Designing a nanobody against a DUF5615 protein

The target is a DUF5615 domain-containing protein from Cyanophyceae: MTKIKLYMDEDMMAHSLVNALRSRGIDVTTVLEENREGFSDEAQLRWATHESRTICTANIADFVQLHIQFIETNEAHSGIILITQQQYSIGDYLRGLMKIISSRDAEDMVNQVQFLGDYLRNL

The starting nanobody is: QLQLVESGGGLVQAGGSMRLSCAASRNVVYDWMGWHRQAPGKQRELVAKILRKRIDYADSVKGRFTISRDNTKNTVYLQMNSLKVEDTAVYYCAAQRLGMRETYWGQGTQVTVSS

Modelled complex:
Amino acid sequence: MTKIKLYMDEDMMAHSLVNALRSRGIDVTTVLEENREGFSDEAQLRWATHESRTICTANIADFVQLHIQFIETNEAHSGIILITQQQYSIGDYLRGLMKIISSRDAEDMVNQVQFLGDYLRNL
Amino acid sequence: QLQLVESGGGLVQAGGSMRLSCAASRNVVYDWMGWHRQAPGKQRELVAKILRKRIDYADSVKGRFTISRDNTKNTVYLQMNSLKVEDTAVYYCAAQRLGMRETYWGQGTQVTVSS
């Protein structure tokens, strides 16, 4: 059983969220920390998958389309968590991410998409 | 939490056409939306499903049925052409949020194809 590791799109994440996740023992890195600004969304998903990381991004429409493309071409990915920027507090984002991470292992995220808001709306 | 309301069913002669509609109570842009049907004495079966531009049809309806959606109205449609007596069933609208296992169902609408 392997814990989820995150790869976050820095455009939407405050340093405080990343620090809060790390303080809770979550393995998280960012596009900026990995020097991957400017790579395509497809390249980001493939890199995250090679690193066994679930990508967390606010780019909902493009990543839903990538998910469909990967399924249609029988290419695996290590999971996608979709969030809506500026709709929730940092505390809410943290709570939602911790709900996903505590309820799933990394294998459960293979070829999966999760909307963070679905974990916040139901409680 | 999600309500689905079907409309458009009824009686039609074989060879005819019918359009079903399913209105959702919330935004369903990122849901698998679909139609299933259940004939008497049979299990419920998938007819068609749609997510964004991806569309899947059952082999028995390919070329005759068309699924489409209008996201501004949160509505999915099933256009059924060249209807056959074996298409007679209760047709159910279904929605499943991408990434979730729970499926929400409408109450169903009867489609009866007479010879």

The target site combines helical residues, including I60, V64, H67 and I68, with strand residues V113 and F115. This largely nonpolar surface also has two acidic residues, E72 and D118. The nanobody reaches it with three loops, CDR1, CDR2 and CDR3.

Numbering is sequential along each chain rather than by an antibody scheme. Each step mutates the incumbent, the best design so far. All structures and outcomes are computed predictions, not lab measurements.

1. Binder R54 and R97 form salt bridges with target E72 and D118, G99 makes a backbone hydrogen bond to target Q114, and M100 grazes the surface. True or false: R54N+R97K+G99M+M100S would favor predicted binding. False; it is predicted to disfavor binding, so the starting design stays. The variant has no reliable pose to show which mutation hurts.

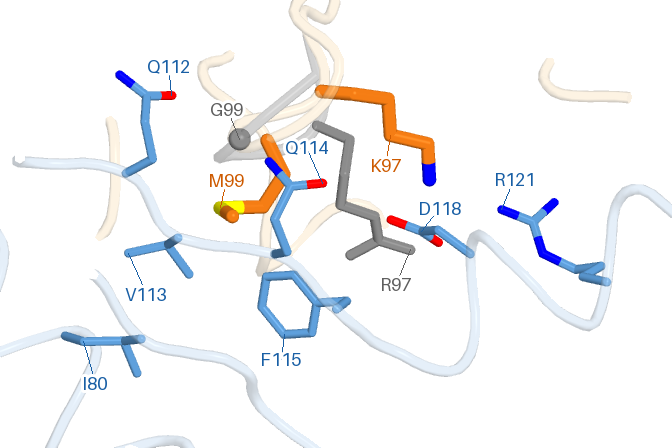
G99M and R97K overlaid on the earlier pose near target Q114, F115 and D118, with old side chains gray, new ones orange and target residues blue. Throughout, dashed lines are the polar contacts of just the one model drawn; the text follows the consensus of the predictions, so the two can differ.

2. In CDR3, R97 also rests on target F115, while L98 nestles among target V64, H67, V113 and F115. What's the verdict on R97V+L98F? Unfavorable: weaker predicted binding, and neither is kept. The placement is uncertain, but valine may be too short or phenylalanine too bulky here.

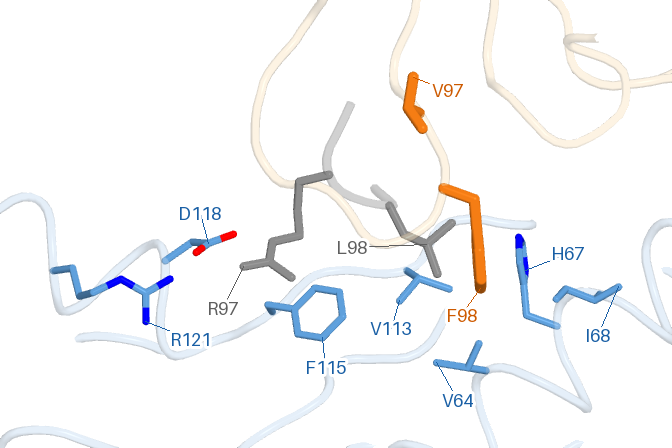
L98F and R97V near target V64, H67, F115 and D118.

3. In CDR2, R52 lies against target V64 and I68, and R54 pairs with target E72. Would R52M+R54H leave predicted binding unaffected? No, it rises, making this the incumbent. Binder M52 contacts target V64 and Q65, while H54 rests on target I68 and hydrogen-bonds to E72. Less charged side chains may suit this partly greasy helix.

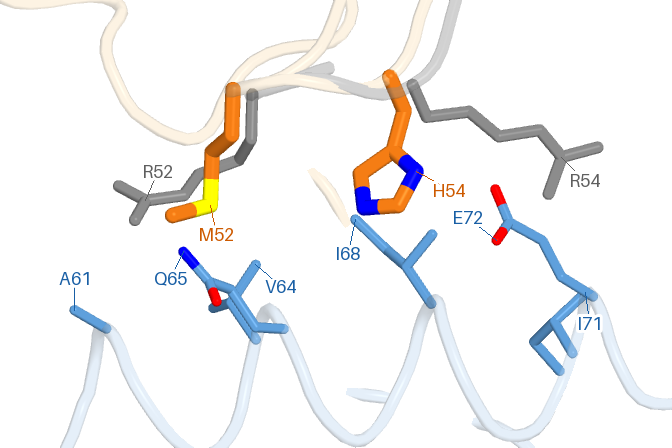
R52M and R54H near target V64, Q65, I68 and E72.

4. Binder K53 has no consistent partner, H54 meets target I68 and E72, and R97 meets target F115 and D118. Is K53G+H54R+R97A an upgrade or a downgrade? A large predicted downgrade, so the incumbent holds. No dependable pose emerges, though alanine probably gives up contact with target F115, and glycine could loosen CDR2.

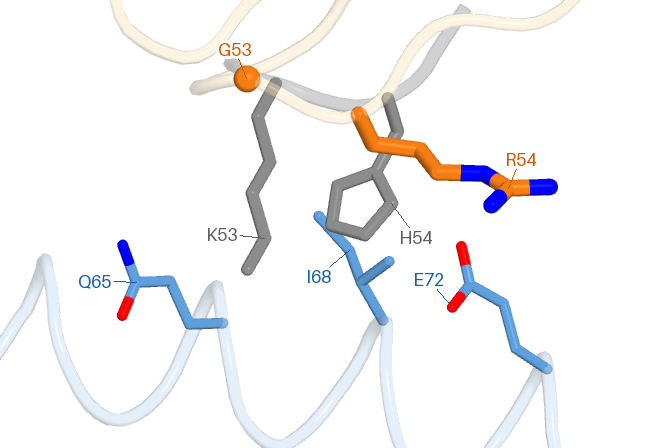
H54R and K53G near target Q65, I68 and E72.

5. Binder M52 and H54 together cover target V64, Q65, I68 and E72. True or false: M52N+H54K would boost predicted affinity. False; it falls sharply, and both are discarded. The geometry is unresolved, but a short amide and a flexible cation may cover the helix poorly.

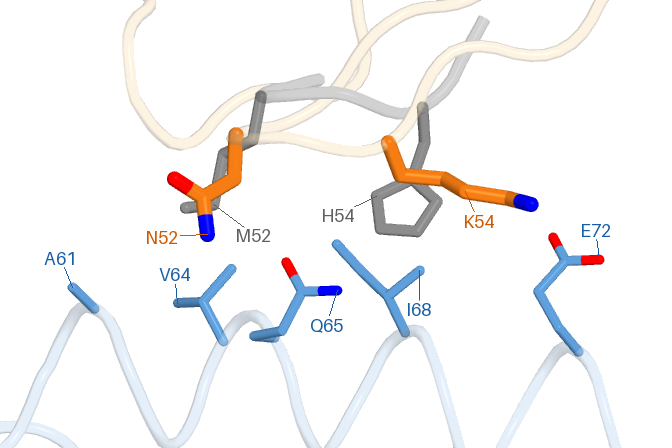
M52N and H54K near target V64, Q65, I68 and E72.

6. Binder R97 leans on target F115 and pairs with D118, while binder M100 skims target Q114 and D118. Would R97H+M100H be expected to bind less well than the incumbent? No, about as well in the prediction, and the incumbent stays. H97 keeps the contact with target F115, and H100 hydrogen-bonds to target D118, perhaps offsetting the lost salt bridge.

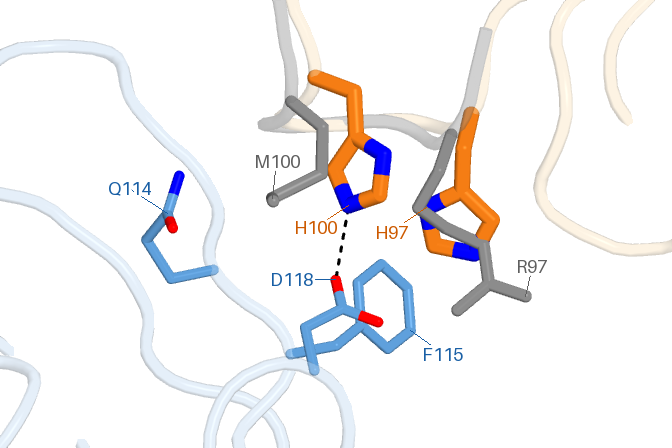
R97H and M100H near target Q114, F115 and D118.

7. Binder L51 sits on target I68, and M52 on target V64 and Q65. True or false: L51V+M52L would favor predicted binding. False; it is predicted to disfavor binding heavily and is dropped. With no trustworthy pose the cause is unclear, but both replacements are nonpolar, suggesting that reach and shape matter too.

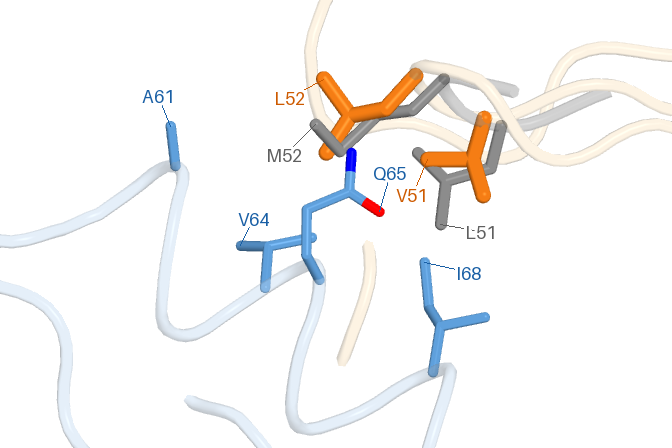
M52L and L51V near target V64, Q65 and I68.

8. Y30 in CDR1 spans target I60, A61, V64 and F115. Binder M52 and L98 share target V64, and M100 brushes target D118. What's the verdict on Y30V+M52F+L98I+M100H? Favorable: stronger predicted binding, and all four carry forward. F52 adds target A61, I98 keeps target V64, H67 and F115, and H100 hydrogen-bonds to target D118. However, V30 reaches only target F115, and the binder loses its R97 salt bridge and G99 hydrogen bond. The new contacts may outweigh those losses, though no single mutation can be credited.

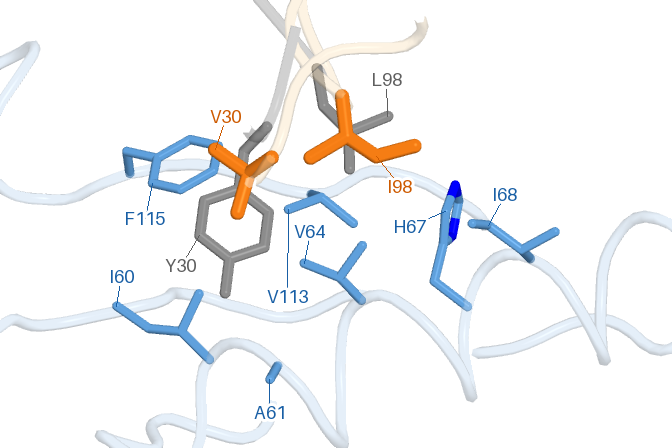
L98I and Y30V near target I60, V64, H67 and F115.

9. Binder I98 fits against target V64, H67 and F115, while G99 hardly reaches target V113. Is it true that I98T+G99E would leave predicted binding unaffected? No, it drops steeply, and the incumbent remains. The variant cannot be placed reliably; a hydroxyl and an acid may be costly to bury against this nonpolar patch.

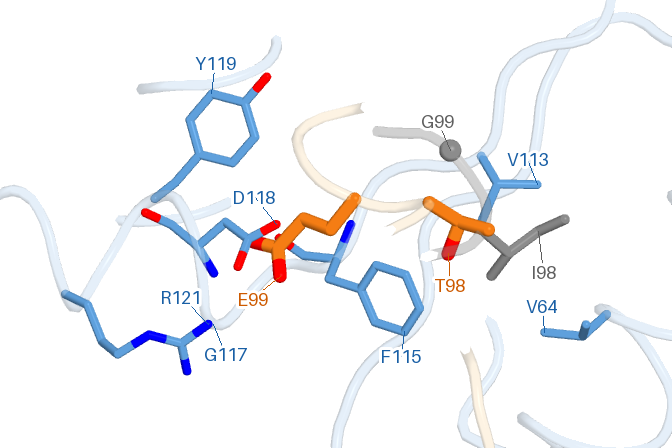
I98T and G99E overlaid on the earlier pose near target V64, V113, F115 and D118.

10. Binder L51 contacts target I68, K53 grazes target Q65, and R97 rests on target F115. Is L51M+K53Q+R97K an upgrade or a downgrade? A severe predicted downgrade, so none is kept. These mutations look chemically mild, and there is no credible pose to explain the loss.

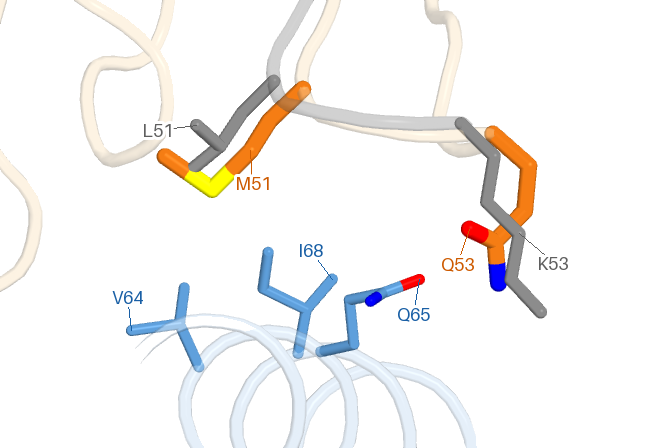
L51M and K53Q near target V64, Q65 and I68.

11. Binder V30 touches target F115, and K53 only skims target Q65. True or false: V30I+K53H would boost predicted affinity. False; it plunges, leaving the incumbent in place. The pose is too uncertain to say why. Binder position 30 has accepted both tyrosine and valine, which casts some suspicion on K53H.

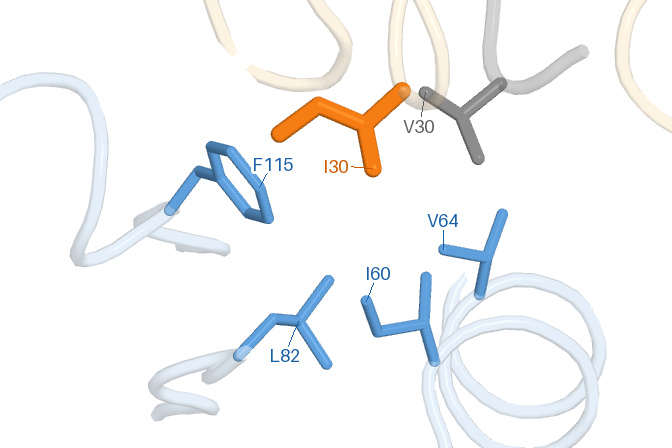
V30I near target I60, V64 and F115.

12. Binder F52 covers target A61, V64 and Q65, K53 brushes target Q65, and R97 meets target F115. Would F52V+K53D+R97K be expected to bind less well? Yes, far less well by prediction, and it is set aside. No clear pose results; losing the ring's broad surface or reversing the neighboring charge could contribute.

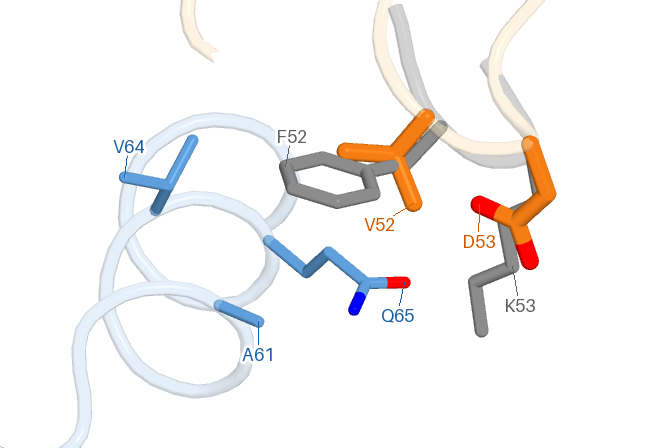
F52V and K53D overlaid on the earlier pose near target A61, V64 and Q65.

13. In CDR3, R97 lies on target F115, G99 grazes target V113, and T103 has no lasting contact. True or false: R97H+G99A+T103V would favor predicted binding. True, and this becomes the incumbent. H97 and A99 both contact target F115, while V103 remains without a partner. A flat ring and an added methyl group may enclose that phenylalanine more snugly.

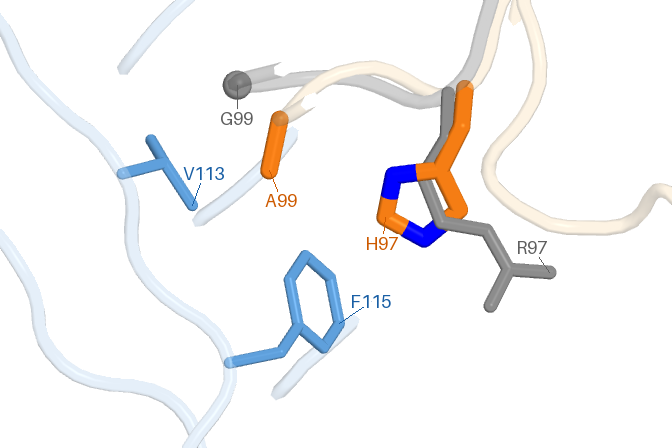
G99A and R97H near target V113 and F115.

14. Binder F52 covers target A61, V64 and Q65, with K53 skimming target Q65. H54 now meets target Q65, I68 and Q69, and A99 meets target F115. What's the verdict on F52M+K53N+H54Y+A99W? Unfavorable: much weaker predicted binding, so the incumbent stands. The arrangement is uncertain, but tryptophan or tyrosine may crowd a space that suits a smaller residue.

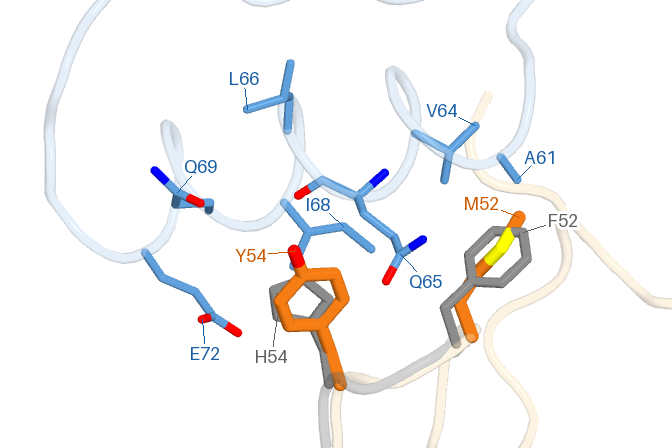
H54Y and F52M overlaid on the earlier pose near target V64, Q65, I68 and Q69.

15. Binder V30 reaches only target F115, while binder V29 and D56 make no steady contact. Would V29D+V30Y+D56T leave predicted binding unaffected? No, it rises, and all three are kept. The restored Y30 again spans target I60, A61, V64 and F115. That wider coverage plausibly helps, although D29 and T56, still without target partners, could act indirectly.

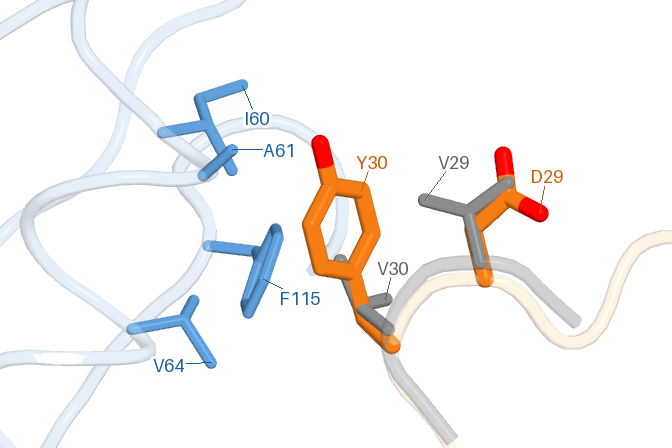
V30Y and V29D near target I60, A61, V64 and F115.

16. Binder L51 and F52 line the target helix, while I98 contacts target V64, H67, I68 and F115. Is L51H+F52H+I98P an upgrade or a downgrade? A major predicted downgrade, and it is rejected. There is no convincing pose, but the histidines may be too polar here, and proline could distort CDR3.

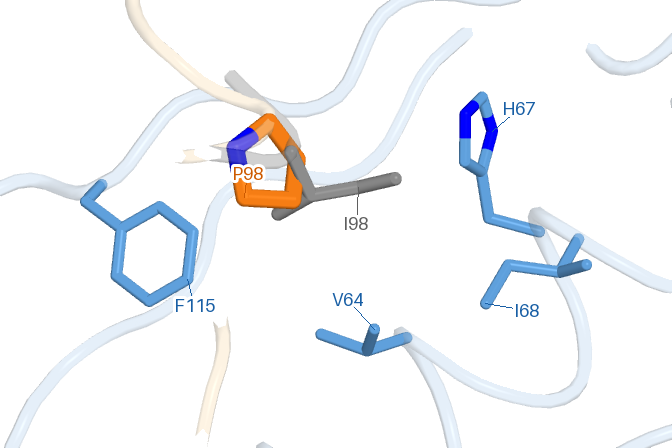
I98P overlaid on the earlier pose near target V64, H67, I68 and F115.

The best design comes from step 15, with a confidently modelled interface and far better predicted binding than the start: QLQLVESGGGLVQAGGSMRLSCAASRNVDYDWMGWHRQAPGKQRELVAKILFKHITYADSVKGRFTISRDNTKNTVYLQMNSLKVEDTAVYYCAAQHIAHREVYWGQGTQVTVSS

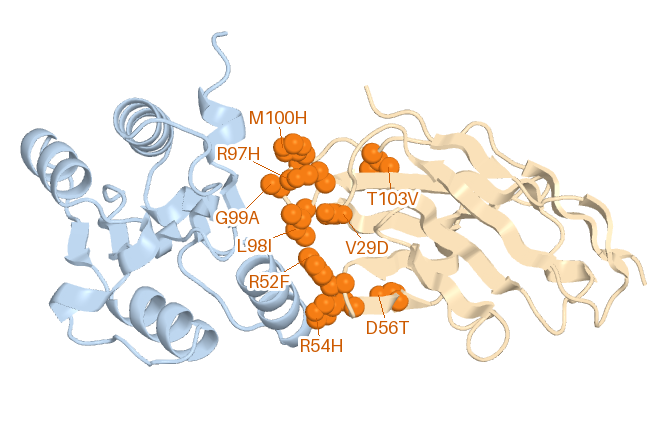
The final complex, with the target pale blue, the binder pale orange and side chains that differ from the start as orange spheres.

The predictions favor a binder that closely covers target V64, I68 and F115. That means aromatic rings at binder positions 30 and 52, aliphatic side chains like L51 and I98, and support from binder W32 on target I68. Beside target F115, they favor a flat group at binder position 97, histidine or arginine, and a small residue at 99. Binder H54 and H100 hydrogen-bond to target E72 and D118, so the original salt bridges appear replaceable.

The predictions discourage small polar residues at binder positions 52 and 98, proline at 98, and bulk or charge at 99. Every variant replacing binder L51 or K53, or carrying R97K, also fares worse. Because these mutations always arrive with others, each warning remains an inference.